Side-chain replacements in a minibinder against a MutS-like protein

The target was a MutS-like protein from Agaricales, possibly a single domain of it: MSQRQLLPIIVAQYHLDGHYKGPKYKHWSIVVLVSRTKAYIYEVQGAINTFTYAPTLITDFEQSVNLQGGYLVGHISPAKLGWLSEQLADVEVKKYDGEWDCQSWVMDALRVLKDSGVGIITSDIGRGHIISELREELERWDLGEDIVHERLFPESK

The starting binder had 63 residues: LRLLTEEEQAKISDDPEERFYSLFENYEKLRAAGLLTEEIKEEKARQAERGWERLQAAREAAQ

The predicted pose of the binder on its target:
Amino acid sequence: MSQRQLLPIIVAQYHLDGHYKGPKYKHWSIVVLVSRTKAYIYEVQGAINTFTYAPTLITDFEQSVNLQGGYLVGHISPAKLGWLSEQLADVEVKKYDGEWDCQSWVMDALRVLKDSGVGIITSDIGRGHIISELREELERWDLGEDIVHERLFPESK
Amino acid sequence: LRLLTEEEQAKISDDPEERFYSLFENYEKLRAAGLLTEEIKEEKARQAERGWERLQAAREAAQ
């Protein structure tokens, strides 16, 4: 049976220098991959008093500053990309809450998407599971072997 | 700032991957400006489906 590739959805992680939660704490984003290089990035940026929703479209995902891999959480059809953009724009962005940050936004966003019933999120989205999978993806990233965007788009050269 | 037609999108690049990716640059600008209507959302969904089909066909031909 011929199967057309849907667009992969990953949680990407990024190194943070000098973060108050320690040097191993990561920034997270939700990424929809068009290819190894072209992607839609959905995230919050800023600090406790300035967090803002900052969706970005990029052409050089594989060269993103501080990128350290990502974990595949689902797939989306092209017809749903507008819907996805609107759902993520409506996820609450908190300020002045010491228990909430960029990782919390990603967890809230994944919950919204999974609870929608559209079926685009197929992974277990428990925070401990995501952290565990991202640790394995960090190892792949550090070795330069079997990294997520190359694994998802083989034959790119 | 307005919805681009498929013809205007096609002039952005000869590369089907860039054409598909660029569809959502226009959409995101419209969304951020509060200019999305149901008609615009429906047309972008159709453009995305057609653009993705073209990109997948190009990828299959290259295999």
């Amino acid at each position: 049976m011929s199967q057309r590739q849907l667009l992969p959805i990953i949680v990407a992680q990024y190194h943070l220098d000098g973060h108050y939660k320690g040097p191993k704490y990561k920034h997270w984003s939700i990424v929809v991959l068009v290819s190894r290089t072209k992607a839609y990035i959905y995230e919050v940026q800023g600090a406790i008093n300035t967090f803002t929703y900052a969706p970005t479209l990029i052409t050089d995902f594989e060269q993103s500053v501080n990128l350290q891999g990502g974990y595949l959480v689902g797939h989306i059809s092209p017809a749903k990309l507008g819907w996805l953009s609107e759902q993520l724009a409506d996820v609450e962005v908190k300020k002045y809450d010491g228990e909430w940050d960029c990782q919390s936004w990603v967890m809230d966003a994944l919950r919204v998407l999974k609870d929608s019933g559209v079926g685009i999120i197929t992974s277990d989205i428990g925070r401990g599971h995501i952290i565990s999978e991202l640790r394995e993806e960090l190892e792949r990233w550090d070795l330069g072997e079997d990294i997520v965007h190359e694994r998802l788009f083989p034959e790119s050269k | 700032l307005r919805l681009l037609t498929e013809e205007e999108q096609a002039k952005i690049s000869d590369d089907p991957e860039e054409r598909f990716y660029s569809l959502f640059e226009n959409y995101e600008k419209l969304r951020a400006a509060g200019l999305l209507t149901e008609e615009i959302k429906e047309e972008k969904a159709r453009q995305a489906e057609r653009g993705w089909e073209r990109l997948q066909a190009a990828r299959e031909a290259a295999q």

All structures and effects described here came from computation, not from experiment.

The first candidate carried D15Y, at a binder loop position where Asp15 had no lasting contact with the target. For this variant, the predicted strength of binding shrank sharply. No reliable bound arrangement emerged, and the contacts did not explain the loss. The starting binder remained the template, the best design so far and the basis for the next candidate.

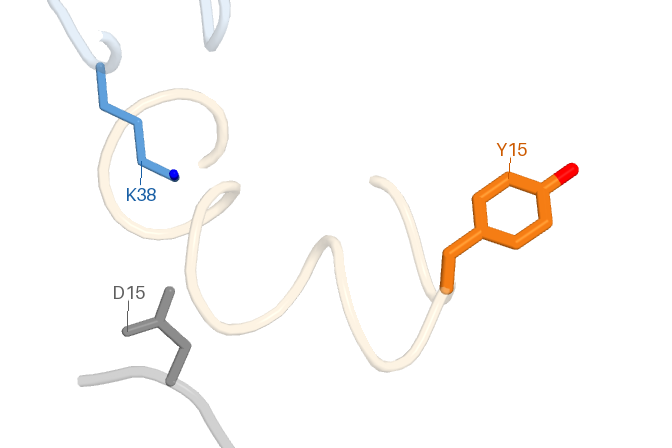
D15Y overlaid on the template's pose near target Lys38, with the old side chain in gray, the new one in orange and target residues in blue. Here and below, any dashes link polar atoms that lie close in one sampled model; the description keeps to bonds found in a majority of the models.

E18L replaced Glu18, which lay in the binder's second helix against target Lys38. With this replacement, modelled binding suffered badly. The candidate could not be placed on the target with confidence and was dropped. A negative charge near the lysine may have mattered, and leucine could not supply one.

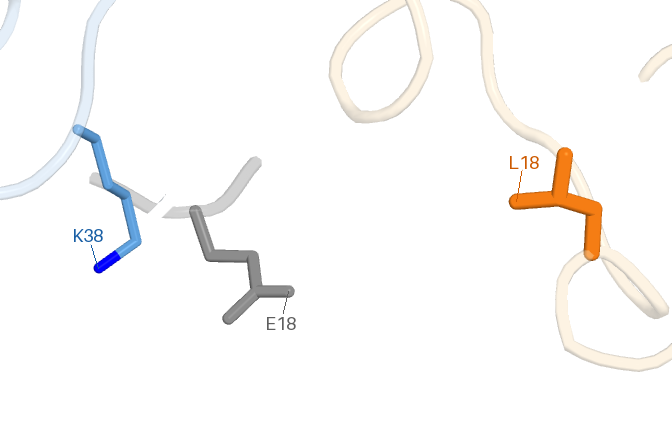
E18L overlaid on the template's pose, beside target Lys38.

F24M changed Phe24 of the second helix, whose ring rested on target Tyr40 and Leu81. Adding it to the binder was predicted to make binding tighter. Met24 kept both partners, and binder Glu17 gained a hydrogen bond to target Thr37. The flexible methionine probably fitted this hydrophobic patch more comfortably than a rigid ring. This candidate became the template.

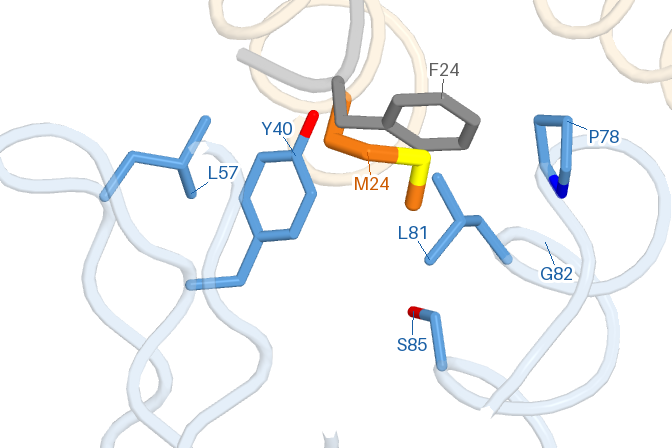
F24M among target Tyr40, Leu57, Pro78, Leu81, Gly82 and Ser85.

M24V exchanged that methionine, with its contacts to target Tyr40 and Leu81, for valine. With valine present, the binder's computed hold loosened greatly. Val24 touched Tyr40 but not Leu81. The new bond to target Thr37 also vanished, and binder Arg31 left target Ala89. Valine was probably too short to span a patch that both phenylalanine and methionine had covered, and its branching near the backbone is unfavorable in helices. Met24 was retained.

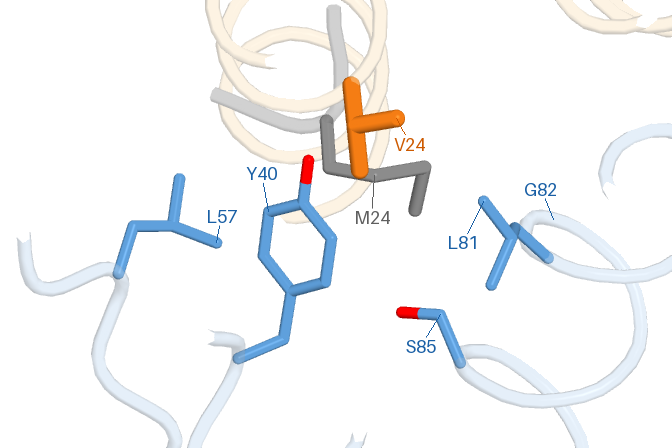
M24V with target Tyr40, Leu57, Leu81, Gly82 and Ser85.

L36I altered Leu36, a binder loop residue that leaned on target Glu86. The prediction for this variant was strongly detrimental. Ile36 made no consistent contact, and the binder sat differently on the target. The two side chains have the same size, so the position of the branch may have mattered to the shape of the loop. The template kept leucine.

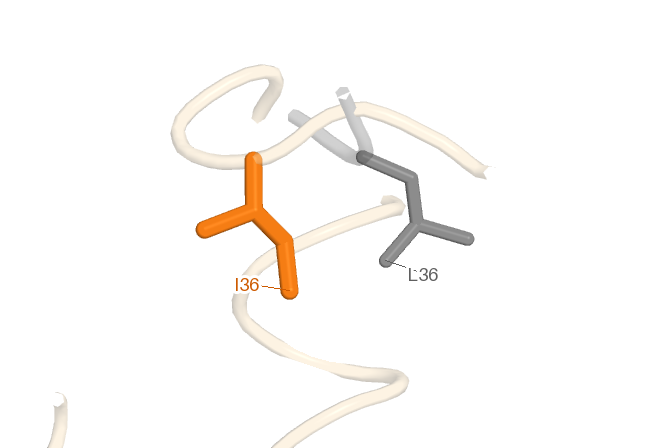
L36I with the template overlaid on the candidate's pose and no target residue near enough to draw.

E28H replaced Glu28 of the second helix, a hydrogen-bond partner of target Ser85. The expected strength of binding fell steeply, and no dependable model of the complex was obtained. Histidine can form hydrogen bonds too, but its ring may have lacked the geometry or charge that suited glutamate to this site. The candidate was set aside.

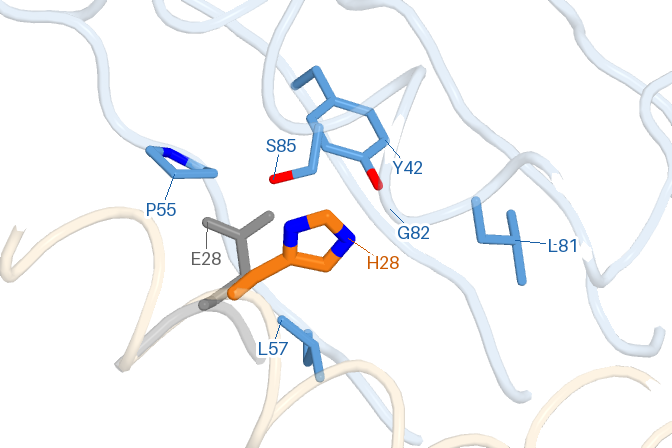
E28H overlaid on the template's pose, with target residues including Tyr42, Pro55, Leu57 and Ser85.

E25L put leucine in place of Glu25, which only grazed target Leu57 from the second helix. In this case, predicted binding was essentially unaffected. Leu25 made the same glancing contact, suggesting that the position lay too far out for a hydrophobic side chain to bury much surface. The template was unchanged.

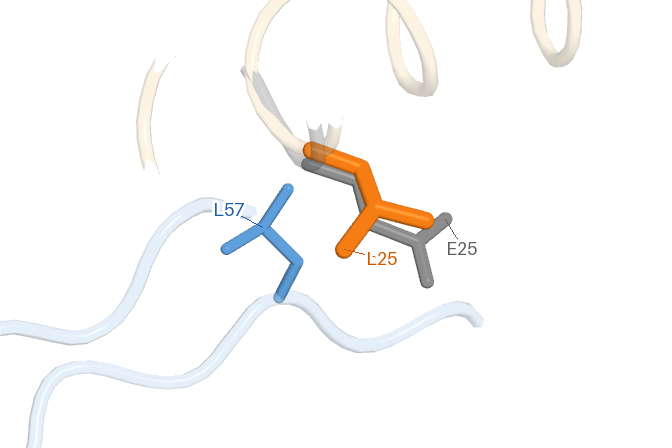
E25L beside target Leu57.

E49K reversed the charge of Glu49, which rested on target Ala79 from the binder's third helix. Introducing it was expected to make binding much weaker. The candidate had no well-defined position on the target and was discarded. Contact with an uncharged alanine did not account for so large an effect, although a wider electrostatic disturbance was possible.

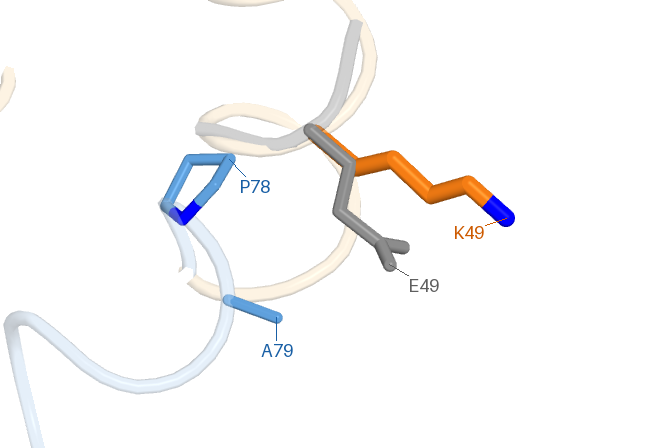
E49K overlaid on the template's pose, near target Pro78 and Ala79.

Y21M changed Tyr21 of the second helix. This residue lay across target Lys38, Tyr40, Leu57, Ile58 and Thr59, formed hydrogen bonds to the backbone of Leu57 and Ile58, and bonded to Tyr40 through its own backbone. With methionine in its place, the binder's modelled hold tightened. Met21 kept the contacts with Lys38, Tyr40 and Leu57, including the bond to Tyr40, and reached target Val34 and Ala39. The other tyrosine contacts were lost, as were the packing of binder Glu17 against target Ser35 and its bond to Thr37. A closer hydrophobic fit apparently outweighed the missing hydrogen bonds. The template now carried F24M+Y21M.

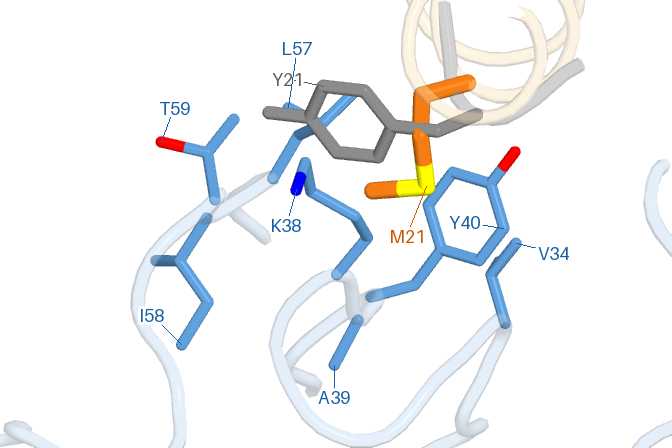
Y21M among target Val34, Lys38, Ala39, Tyr40, Leu57, Ile58 and Thr59.

Y27Q replaced Tyr27 of the second helix, which covered target Gly82 and Ser85 and formed a hydrogen bond with Glu86. The computed verdict was severely detrimental, and the binder found no convincing placement. Glutamine can donate a hydrogen bond, but it probably lacked the reach of tyrosine and the flat face needed to cover the helix surface exposed at a glycine. Tyr27 stayed.

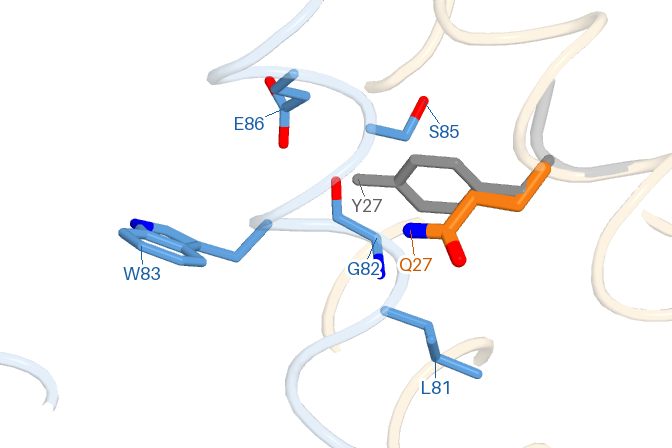
Y27Q overlaid on the template's pose, with target Leu81, Gly82, Trp83, Ser85 and Glu86.

E25S shortened binder Glu25, still only in light contact with target Leu57. For this variant, the predicted strength of binding persisted. Ser25 likewise brushed Leu57, while binder Gln63 picked up a contact with target Ser156. Charged, hydrophobic and small polar residues had now behaved alike at position 25, which suggested that it contributed little. The replacement was not kept.

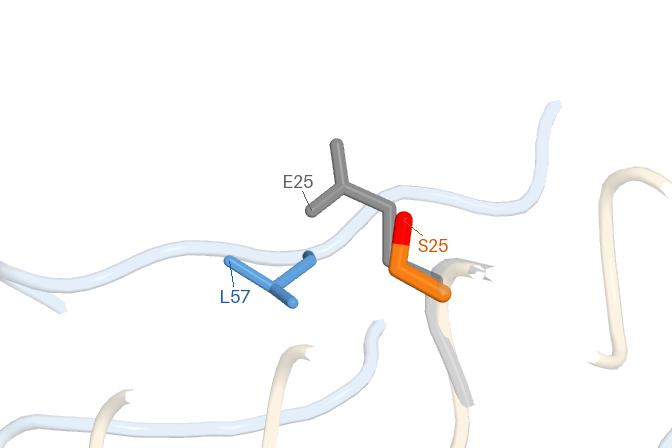
E25S beside target Leu57.

E18Q converted binder Glu18, the neighbor of target Lys38, to its amide. Here computed binding suffered heavily, with no trustworthy bound structure. Glutamine preserves the size of glutamate and much of its polarity, so this result and that of E18L together pointed to the negative charge as the likely requirement. The template kept Glu18.

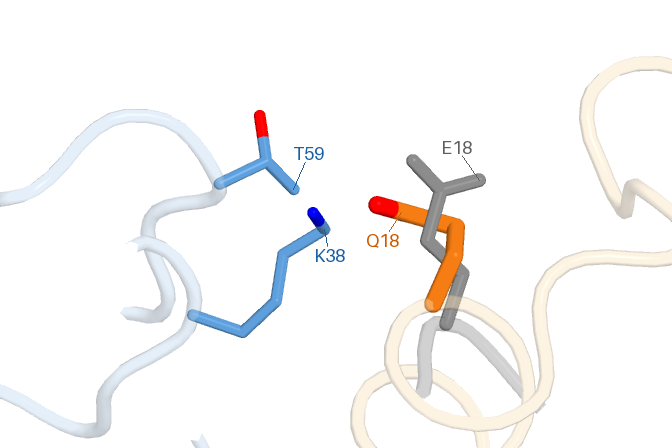
E18Q overlaid on the template's pose, near target Lys38 and Thr59.

K44F placed an aromatic ring in the third helix, where Lys44 had no stable contact with the target. Adding it was predicted to make binding tighter. Phe44 settled against target Leu81 and Gly82, probably burying nonpolar surface that lysine had left unused. Binder Arg31 gained contact with target Ser85, and binder Trp52 reached target Val34 and bonded to the backbone of Arg4. In exchange, binder Glu18, Phe20 and Tyr27 lost their packing against target Lys38, Pro78 and Ser85, respectively. The template became F24M+Y21M+K44F.

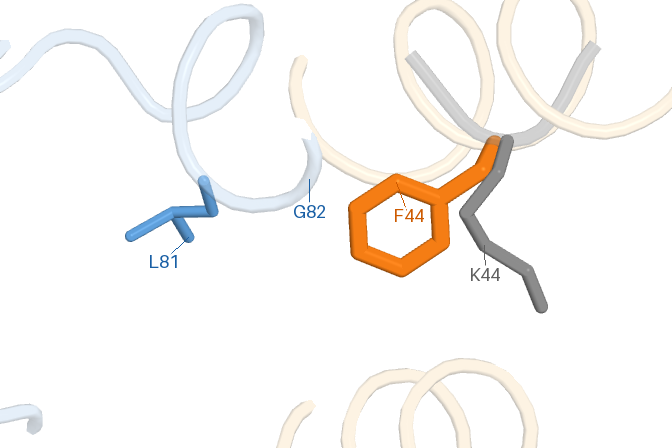
K44F with target Leu81 and Gly82.

W52Y changed Trp52 of the third helix, which touched target Gln5, Leu6, Leu7, Val34 and Pro78 and bonded to the backbone of Arg4. With tyrosine present, the binder's expected hold stayed about the same. Tyr52 kept all the packing except that with Val34, and its hydrogen bond went to the backbone of Leu6 instead. Either aromatic hydrogen-bond donor seemed able to serve here. Tryptophan remained in the template.

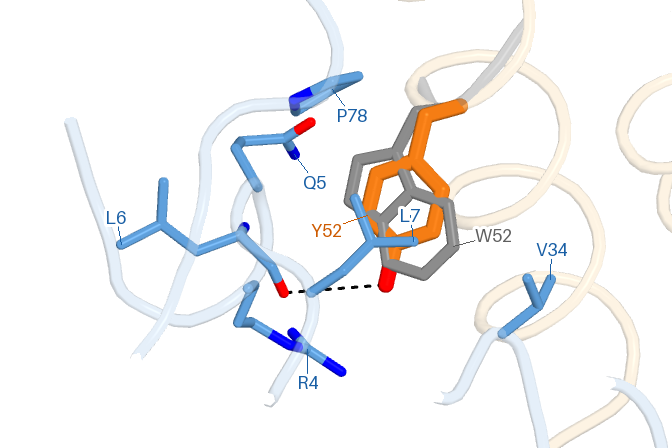
W52Y among target Arg4, Gln5, Leu6, Leu7, Val34 and Pro78.

Q63K altered the binder's C-terminal Gln63, which had no regular partner on the target. The change was computed to be inconsequential. Lys63 met target Glu155, binder Tyr27 regained target Ser85, and the hydrogen bond from binder Trp52 moved from the backbone of target Arg4 to that of Gln5. A contact between two chain ends was perhaps too mobile to add much, and it was not carried forward.

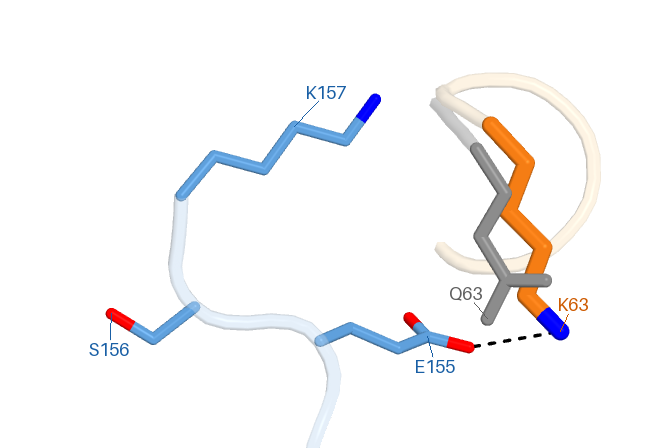
Q63K near target Glu155, Ser156 and Lys157.

A45L enlarged Ala45, which faced target Ala79 from the third helix. The modelled strength of binding held steady. Leu45 still touched only Ala79, although binder Tyr27 again met target Ser85. The added bulk appeared to be accommodated without finding another partner, and the template kept alanine.

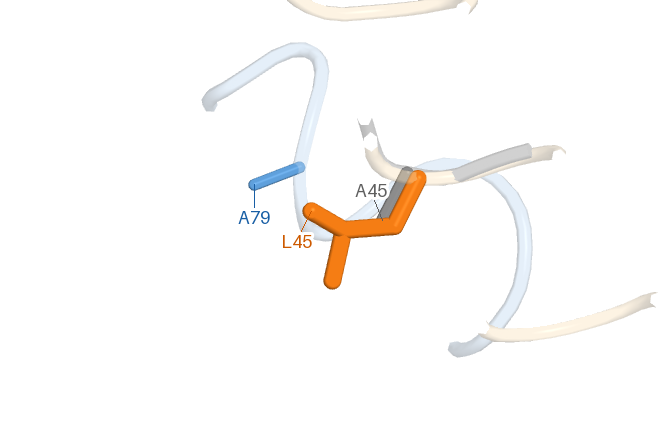
A45L beside target Ala79.

Q56N shortened Gln56 of the third helix, which formed a hydrogen bond to the backbone of target Arg4. With this replacement, predicted binding was little affected. Asn56 preserved the bond and also lay against Arg4, and the contact between binder Tyr27 and target Ser85 returned. An amide of either length seemed sufficient, and the template stood.

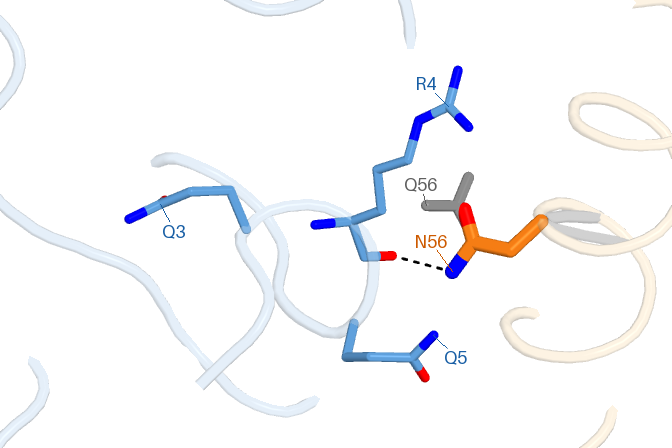
Q56N with target Gln3, Arg4 and Gln5.

E17I replaced Glu17 of the second helix, which had a hydrogen bond to target Ser35 and lay against Lys38 in a salt bridge. Adding it was expected to make no real difference to binding. Ile17 lost both polar interactions but stayed against Lys38, while binder Arg59 gained target Phe153 and binder Tyr27 regained target Ser85. The polar bonds may have been worth little in competition with water, or the new packing may have offset their loss. Glu17 was retained.

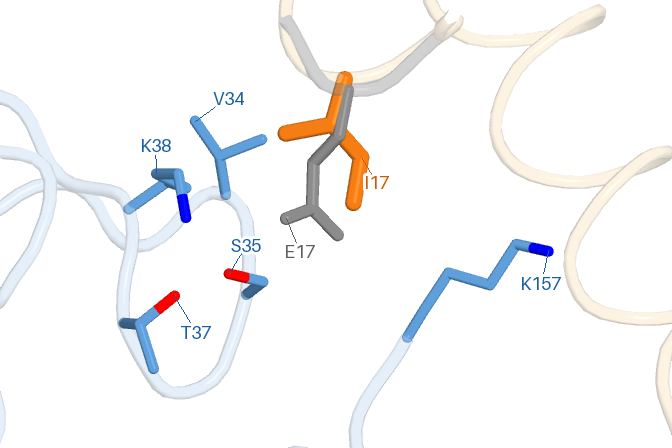
E17I among target Val34, Ser35, Thr37, Lys38 and Lys157.

E60I removed the charge of Glu60, which formed a salt bridge from the third helix to target Arg4. With isoleucine present, the binder's predicted hold was much as before. Ile60 scarcely reached Arg4, and binder Tyr27 once more touched target Ser85. The salt bridge, near the end of the helix, probably contributed little. This candidate was not adopted.

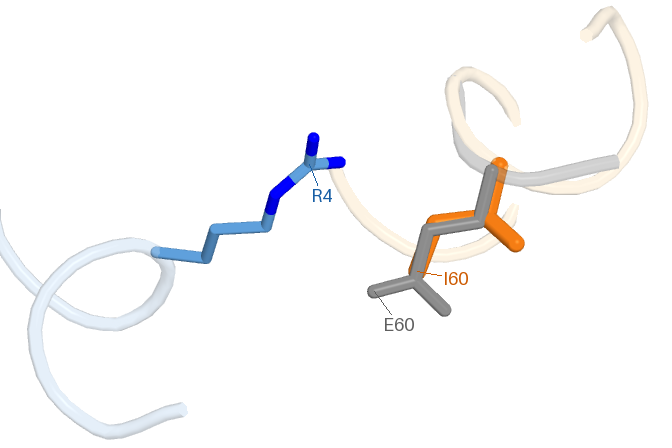
E60I beside target Arg4.

The best design overall was Y21M+F24M+K44F, which had a confidently modelled interface and was predicted to bind far better than the starting binder. Its sequence was: LRLLTEEEQAKISDDPEERFMSLMENYEKLRAAGLLTEEIKEEFARQAERGWERLQAAREAAQ

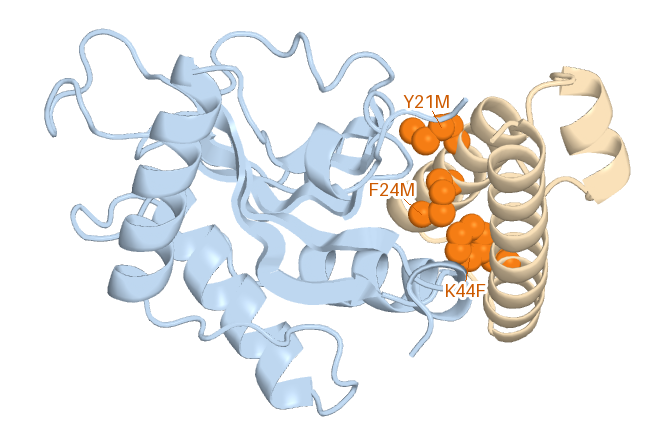
The whole final complex, with the target in pale blue, the binder in pale orange and the side chains changed by Y21M+F24M+K44F as orange spheres.

Against this target, the predictions favored a hydrophobic center built from the binder's second and third helices. Flexible methionines suited position 21, against target Val34, Lys38, Ala39 and Leu57, and position 24, spanning target Tyr40 and Leu81. Phenylalanine at 44 added cover over target Leu81 and Gly82. Binder Phe20 also lay in this center, though it was never varied, and position 52 accepted either tryptophan or tyrosine against the target's N-terminal segment.

Around that center, the predictions favored keeping binder Tyr27, Glu28 and Leu36 along the target helix bearing Gly82, Ser85 and Glu86. They also favored the binder's acidic Asp15, Glu18 and Glu49, whose apparent importance exceeded their visible contacts. The changes to avoid were those that removed these charges, the ring at 27 or the carboxylate at 28, or that put a side chain branched near the backbone at 24 or 36. Binder positions 17, 25, 45, 56, 60 and 63 tolerated the replacements tried, even where a salt bridge was lost, but offered no predicted gain.